User: The target is acetyl-CoA synthetase from an Acidobacteriota bacterium: MSGREVFLKYYHLAREENRGFLLEHEAAEVCLSYQLPLPKADLAANQEEAISIAEKLGYPVVMKVVSPQVLHKSDVGGVRVGIQTREQLVEAYDAIVESVKQHSPEAQIRGQVIAKMAGEGVETIVGLKRDEVFGPVVMFGIGGIFVEVYQDVTFRLCPVGEKEVEDMLREVKGYKLLDGFRGKPKADMDALKKVILAVCALGTENPEVGSVDLNPVLVNGEGALALDTRIVLQ

The starting nanobody, numbered sequentially rather than by an antibody scheme: QVQLQESGGGLVQPGGSLRLSCAASGSTIIHYNLGWYRQAPGKQRELVAAINPIDITKYADSVKGRFTISRDNAKNTVYLQMNSLKPEDTAVYYCTADDMLGNDRYWGQGTQVTVSS

Predicted starting complex, target first:
């Protein structure tokens, strides 16, 4: 199936539910259809499935609640990282359910996504926002204080070419963190470029997308990995 | 919170020139889409010109070649240079700023431009 066809499937489902965003696993499938690199993950409908998925993926794993009423999972205690054993997974599963019910009593828990925990790297941010005047605009920045405090981001109008993305990456003031800072291997810039190109394609092909937020996109010498995906509709 | 203040409007003869300025305060505008809209009596507000954070511009067809939008990030200001003015350019001109890192959109109070003999 094309990326547009996968997107439309989940777009119509979200509209039937009067939901303005894609669920975690829905956004992941759309991103994968655009060749975005994501951690291995699967949706568990219950605790027994969560154990099975975690053991198949191998610990450590991350667990994230899925609910049509919950966009920002951390605000309701819906995320647990660094789960290293079956016992910890069972505890995390129950704790997440309880925390979500306390913070959002009306929330429907559709399941929990179990994802392989990522290794180390430089955290970056790749986003897309559809602008009323200019259309889809892709954004790139280094995570943490570079974006939050210094607003160290660059922009390009979609669609973009490889040369434009290469320039975009070098324009951030924090570029040196990607270029072998303090003896660390250089980040895989080709992988990061492919992420940005794919986000632009997703936005250009799907006018119903209001924004895409890949935060963080972890990049190291071996590739890039989008650890969290958010797709907001318009 | 961004506050926008326009200046430079006034009465001008056809064929004349004006330069509008829009000073922003409260936050830097470096990551904003900036624009000028206008509203003539009895008409809907329309886009005149826009400039994004990477200095790409867009113009209404009716003003292409005559108007130029620019920005000065150091002065936190956006400009509209209006040349070869026509009576049809008579309107209240509004400055706008849309935050590309958020969802906020800000408007100025407007400045009158009148093109008349």
């Amino acid at each position: 199936m094309s990326g547009r066809e996968v997107f439309l499937k989940y777009y119509h489902l979200a509209r039937e539910e009067n939901r303005g965003f894609l669920l975690e696993h829905e956004a992941a499938e759309v991103c994968l259809s655009y060749q975005l690199p994501l951690p291995k993950a699967d949706l568990a409908a219950n605790q027994e499935e969560a154990i099975s998925i975690a053991e198949k993926l191998g610990y450590p794993v991350v667990m994230k609640v899925v609910s049509p009423q919950v966009l920002h999972k951390s605000d309701v205690g819906g995320v647990r990282v660094g789960i290293q054993t079956r016992e910890q997974l069972v505890e995390a599963y129950d704790a997440i359910v309880e925390s979500v019910k306390q913070h959002s009593p009306e929330a429907q828990i559709r399941g929990q996504v179990i994802a392989k925990m990522a290794g180390e790297g430089v955290e970056t941010i790749v986003g897309l926002k559809r602008d009323e005047v200019f259309g889809p605009v892709v954004m790139f920045g280094i995570g943490g204080i570079f974006v939050e405090v210094y607003q160290d981001v660059t922009f390009r109008l979609c669609p973009v070419g490889e040369k434009e993305v290469e320039d975009m990456l070098r324009e951030v003031k924090g570029y040196k963190l990607l270029d072998g800072f303090r003896g660390k291997p250089k980040a895989d810039m080709d992988a990061l470029k492919k992420v940005i190109l794919a986000v632009c394609a997703l936005g250009t092909e799907n006018p119903e997308v209001g924004s895409v937020d890949l935060n963080p996109v972890l990049v190291n010498g071996e590739g890039a990995l989008a650890l969290d995906t958010r797709i907001v509709l318009q | 919170q961004v506050q926008l203040q326009e200046s430079g409007g006034g009465l001008v003869q056809p064929g004349g020139s004006l330069r509008l300025s829009c000073a922003a305060s409260g936050s830097t505008i470096i990551h904003y889409n900036l624009g000028w809209y206008r509203q003539a009596p009895g008409k809907q507000r329309e886009l005149v010109a826009a400039i994004n954070p990477i200095d790409i511009t867009k113009y209404a067809d009716s003003v292409k070649g005559r108007f130029t939008i620019s920005r000065d990030n150091a002065k936190n200001t956006v400009y509209l240079q209006m040349n070869s003015l026509k009576p049809e350019d008579t309107a209240v001109y509004y400055c706008t700023a849309d935050d590309m890192l958020g969802n906020d959109r800000y408007w100025g109070q407007g400045t009158q431009v009148t093109v008349s003999s």

Model: All complexes here are computer models, and the binding outcomes are predictions drawn from them, not measurements.

User: The first nanobody mutant has N to D at position 52 and I to R at position 54. N52 touches target F134, and I54 touches target F155 and R156. Does this undermine the starting design?

Model: No, it is predicted to keep pace, and the start remains the running best. D52 still meets F134. R54 forms a salt bridge with target E171, perhaps offset by repulsion from R156 and lost packing against F155.

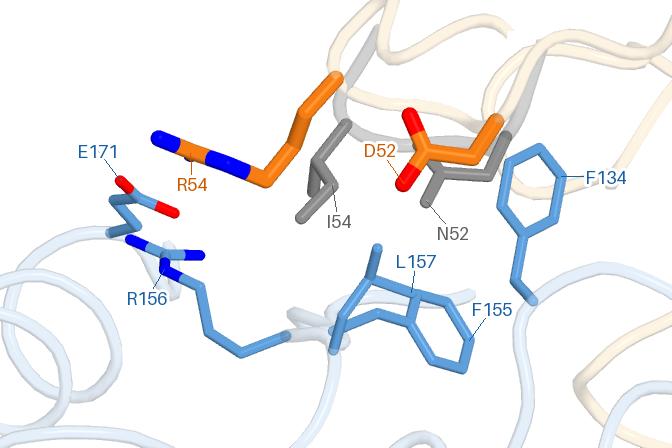
Edits I to R at 54 and N to D at 52 (old side chains gray, new orange), with target F134, F155, R156 and E171 (blue). These views use one predicted model apiece and draw its polar contacts as dashes; the discussion ignores those that don't recur across predictions.

User: Compare N to Y at position 52, D to L at 99 and M to R at 100 with the running best. N52 meets target F134, D99's backbone hydrogen-bonds to target K129, and M100 lies against target K129, V137 and F155. Which is predicted to bind more tightly?

Model: The running best, by a wide predicted margin. The mutant cannot be placed reliably. Arginine may suit the greasy patch beside positive K129 poorly, but no edit is isolated.

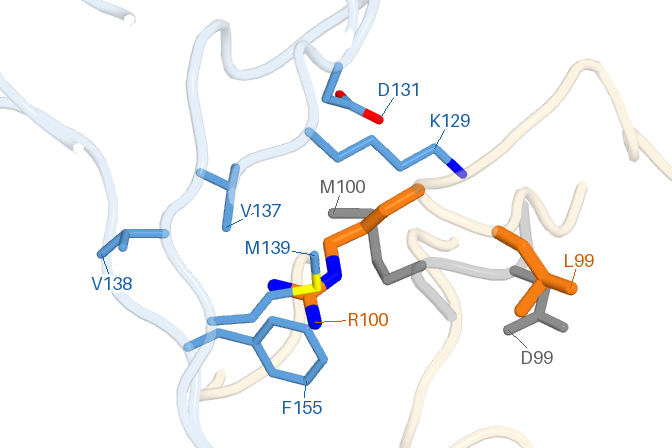
M to R at 100 and D to L at 99, overlaid on the earlier pose, with target K129, V137 and F155.

User: What is expected from I to L at position 51 and K to Y at 58? I51 grazes target F134, while K58 touches target V133 and F134 and hydrogen-bonds to V133's backbone.

Model: Much weaker predicted binding, with no dependable pose. Losing that hydrogen bond may contribute.

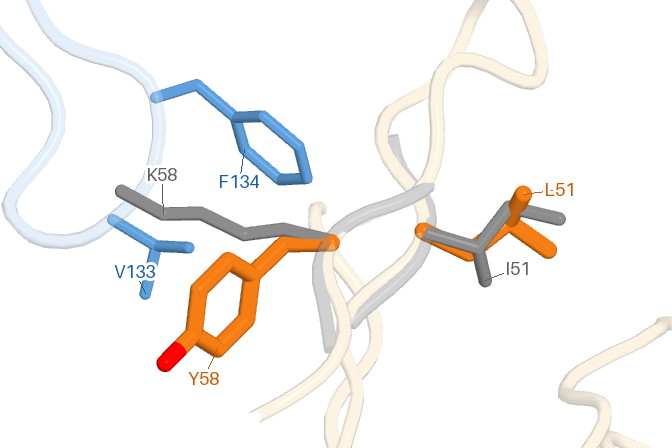
K to Y at 58 and I to L at 51, overlaid on the earlier pose, with target V133 and F134.

User: Rank N to D at position 33, A to S at 50 and I to L at 54 against the running best. N33 hydrogen-bonds to target D131, N33 and A50 touch target F134, and I54 meets target F155 and R156.

Model: The running best is predicted to bind far more strongly. The mutant's placement is uncertain, though D33 plausibly repels the negative D131.

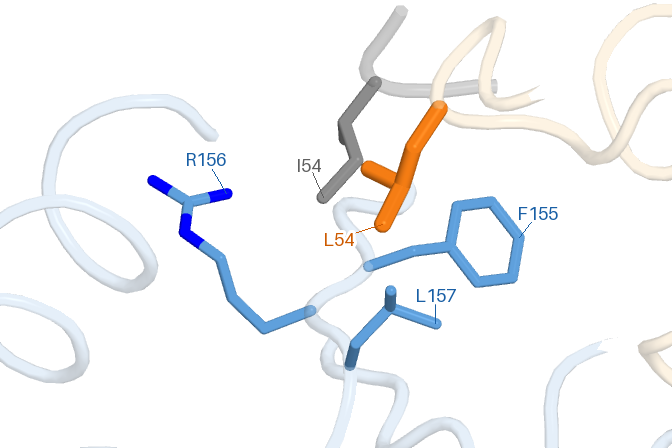
I to L at 54, with target F155, R156 and L157.

User: Would H to I at position 31 with K to L at 58 be predicted to bind less well? H31 rests against target Q151, V153 and F155, and K58 against target V133 and F134. Both hydrogen-bond to the target's backbone.

Model: Yes, far less well in the prediction, and no convincing pose emerges. Neither new side chain can form hydrogen bonds, which may matter.

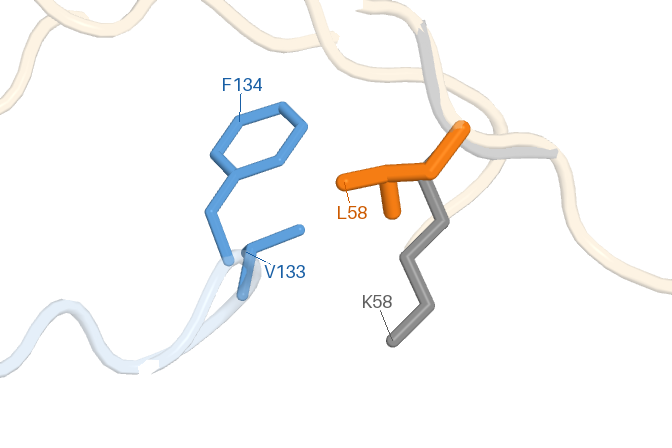
K to L at 58, overlaid on the earlier pose, with target V133 and F134.

User: N103, in CDR3, only brushes target K129. Should N to P at position 103 count as a predicted gain of binding?

Model: Yes, a large predicted gain, making this the running best. P103 still only brushes K129, but binder framework residue Y37 gains a hydrogen bond to target E132. Proline restricts the backbone, so it may hold the loop in a favorable shape.

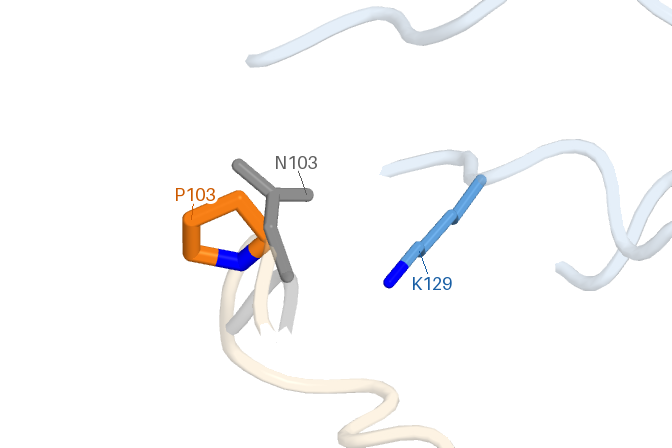
N to P at 103, with target K129.

User: Do A to M at position 50 and I to M at 51 undermine the running best? A50 sits against target V133 and F134, and I51 grazes F134.

Model: Yes, predicted binding falls sharply. The contacts are unchanged and do not explain it; methionine may be too bulky at 50.

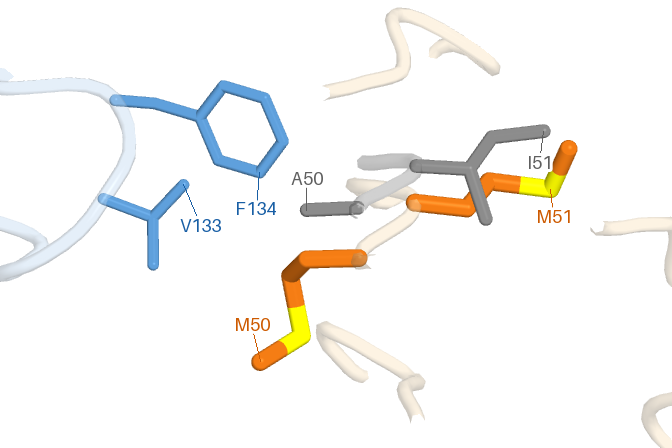
A to M at 50 and I to M at 51, with target V133 and F134.

User: Which is expected to bind more tightly, the running best or a mutant with H to A at position 31 and M to D at 100? H31 hydrogen-bonds to target Q151 and touches V153 and F155; M100 contacts target K129, V137 and F155.

Model: The running best, by far, according to the models. The mutant finds no reliable pose. Both edits probably strip packing from around F155.

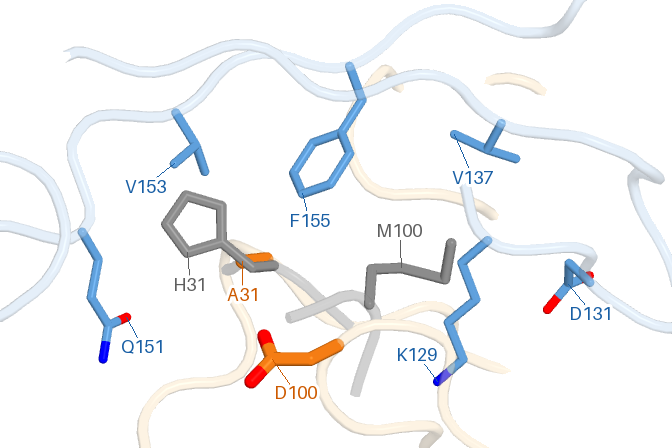
M to D at 100 and H to A at 31, overlaid on the earlier pose, with target V137, Q151 and F155.

User: What is the expected outcome of N to V at position 33 and G to S at 102? N33 hydrogen-bonds to target D131 and touches F134; G102's backbone bonds to target K129.

Model: Improved binding is predicted, and both edits join the running best. V33 nestles against D131 and F134, while S102 keeps the backbone bond. Valine may suit the aromatic ring better, or serine may steady the loop.

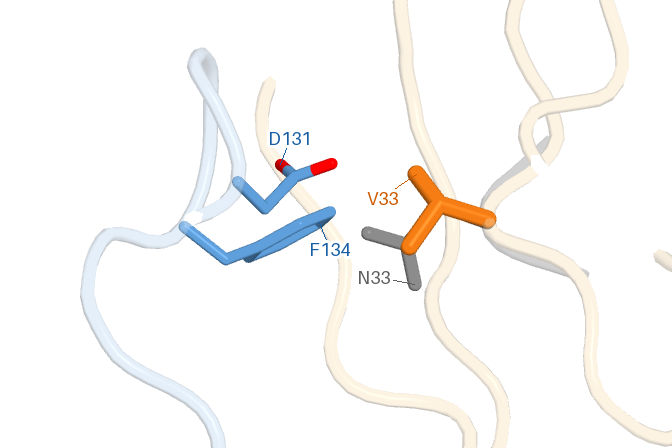
N to V at 33, with target D131 and F134.

User: Rank I to L at position 51, L to K at 101 and P to L at 103 against the running best. L101 lies against target V153 and F155; I51 and P103 skim target F134 and K129, respectively.

Model: The running best is predicted to be much stronger. The light contacts persist, but K101 gives up leucine's packing and only grazes target M139, V147 and Q151. Losing hydrophobic contact and proline's rigidity could both hurt.

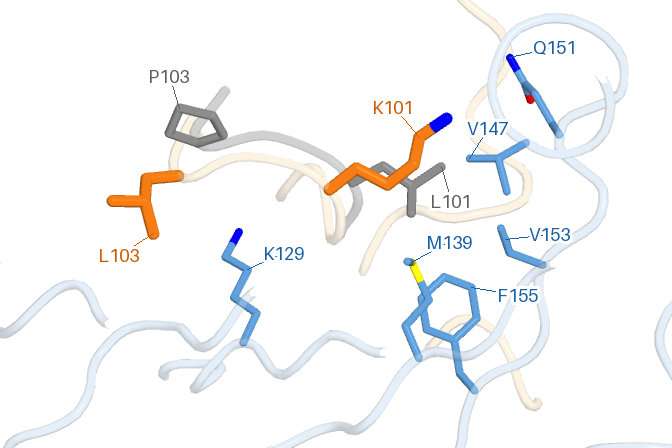
L to K at 101 and P to L at 103, with target K129, M139, V153 and F155.

User: Would A to F at position 50 with S to Y at 102 be expected to bind less well? A50 touches target V133 and F134, and S102's backbone bonds to target K129.

Model: Yes, computed binding is far weaker. Those contacts all survive, leaving the cause unclear, though either ring could cause crowding.

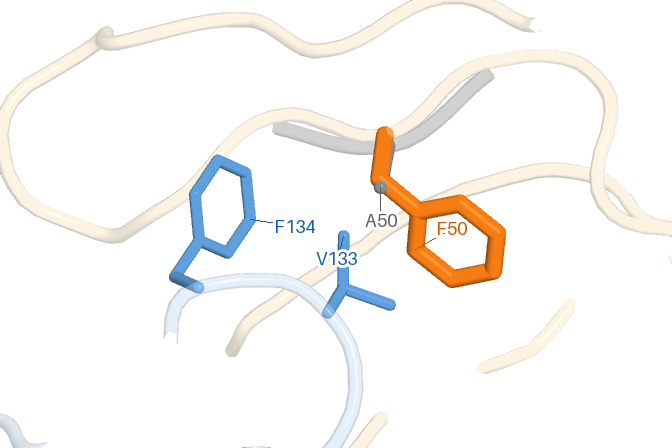
A to F at 50, with target V133 and F134.

User: Is A to M at position 50 with D to Y at 98 a predicted gain of binding? A50 meets target V133 and F134; D98 forms a salt bridge with target K129 but lies near the like-charged D131.

Model: No, it is a large predicted loss. M50 keeps its partners, and Y98 trades the salt bridge for a hydrogen bond and packing with D131. Binder I56 gains contact with F134, but binder V33 loses D131 and L47 loses V133, suggesting that added bulk shifts the fit.

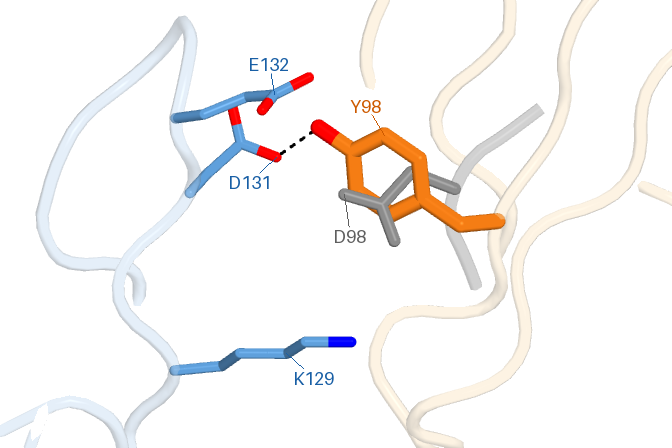
D to Y at 98, with target K129, D131 and E132.

User: Do Y to H at position 32, N to S at 52 and R to Y at 105 undermine the running best? Y32 has no lasting target contact, N52 touches target F134, and R105 forms a salt bridge with target E132.

Model: No, they are predicted to build on it, and all are kept. H32 makes no stable contact, S52 still meets F134, Y105 just skims E132, and binder M100 gains contact with target D131. The salt bridge seems dispensable, but the contacts do not reveal which edit helps.

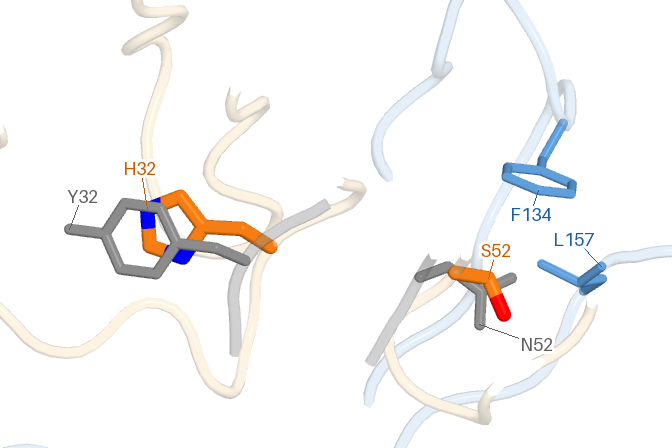
N to S at 52 and Y to H at 32, with target F134 and L157.

User: V33 touches target D131 and F134. Compare V to Y at position 33 with the running best: which is predicted to bind more tightly?

Model: The running best, by a large predicted margin. Y33 also reaches target V137 and L157, but binder I54 loses target F155 and R156, and binder L101 loses target M139. The ring probably props the surfaces apart.

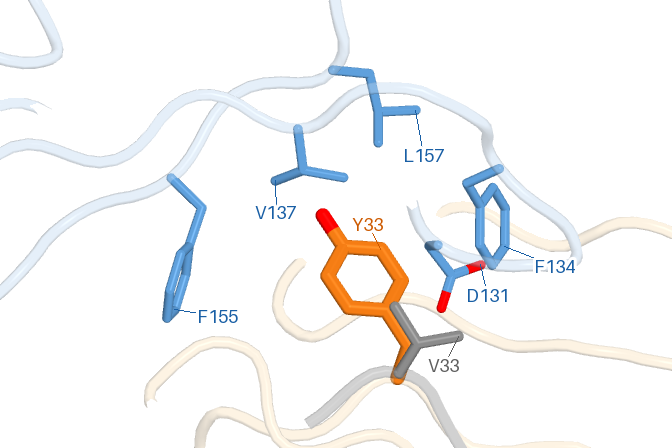
V to Y at 33, with target D131, F134, V137 and L157.

User: Which design is best overall, and what does this target want?

Model: The best carries H32, V33, S52, S102, P103 and Y105, and is predicted to bind far better than the start, with a confidently modeled interface: QVQLQESGGGLVQPGGSLRLSCAASGSTIIHHVLGWYRQAPGKQRELVAAISPIDITKYADSVKGRFTISRDNAKNTVYLQMNSLKPEDTAVYYCTADDMLSPDYYWGQGTQVTVSS

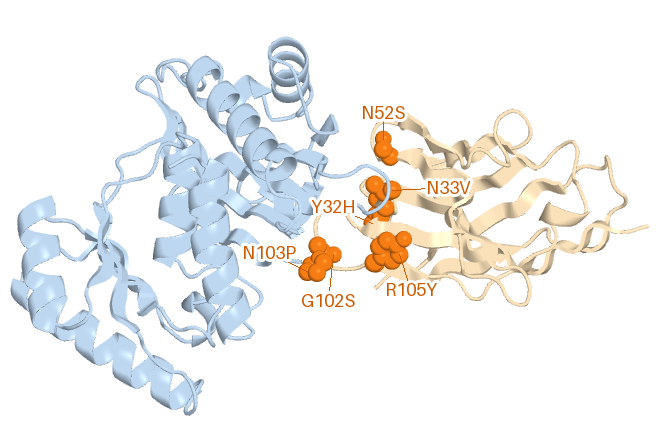
The final complex, with the target pale blue, the binder pale orange and changed side chains as orange spheres.

The predictions favor compact binder side chains at 33, 50 and 52 around target F134, with L47 and K58 against target V133. They favor covering target F155 with H31 and the hydrophobic P53, I54, M100 and L101, and placing proline at 103. Polar anchors link binder H31 to target Q151, Y37 to target E132, and D98 and the backbone at 99 and 102 to target K129.

They disfavor a large ring at 33. On the less certain evidence of combined edits, they also disfavor bulk at 50, charge at 33, 100 or 101, and replacing H31 or K58.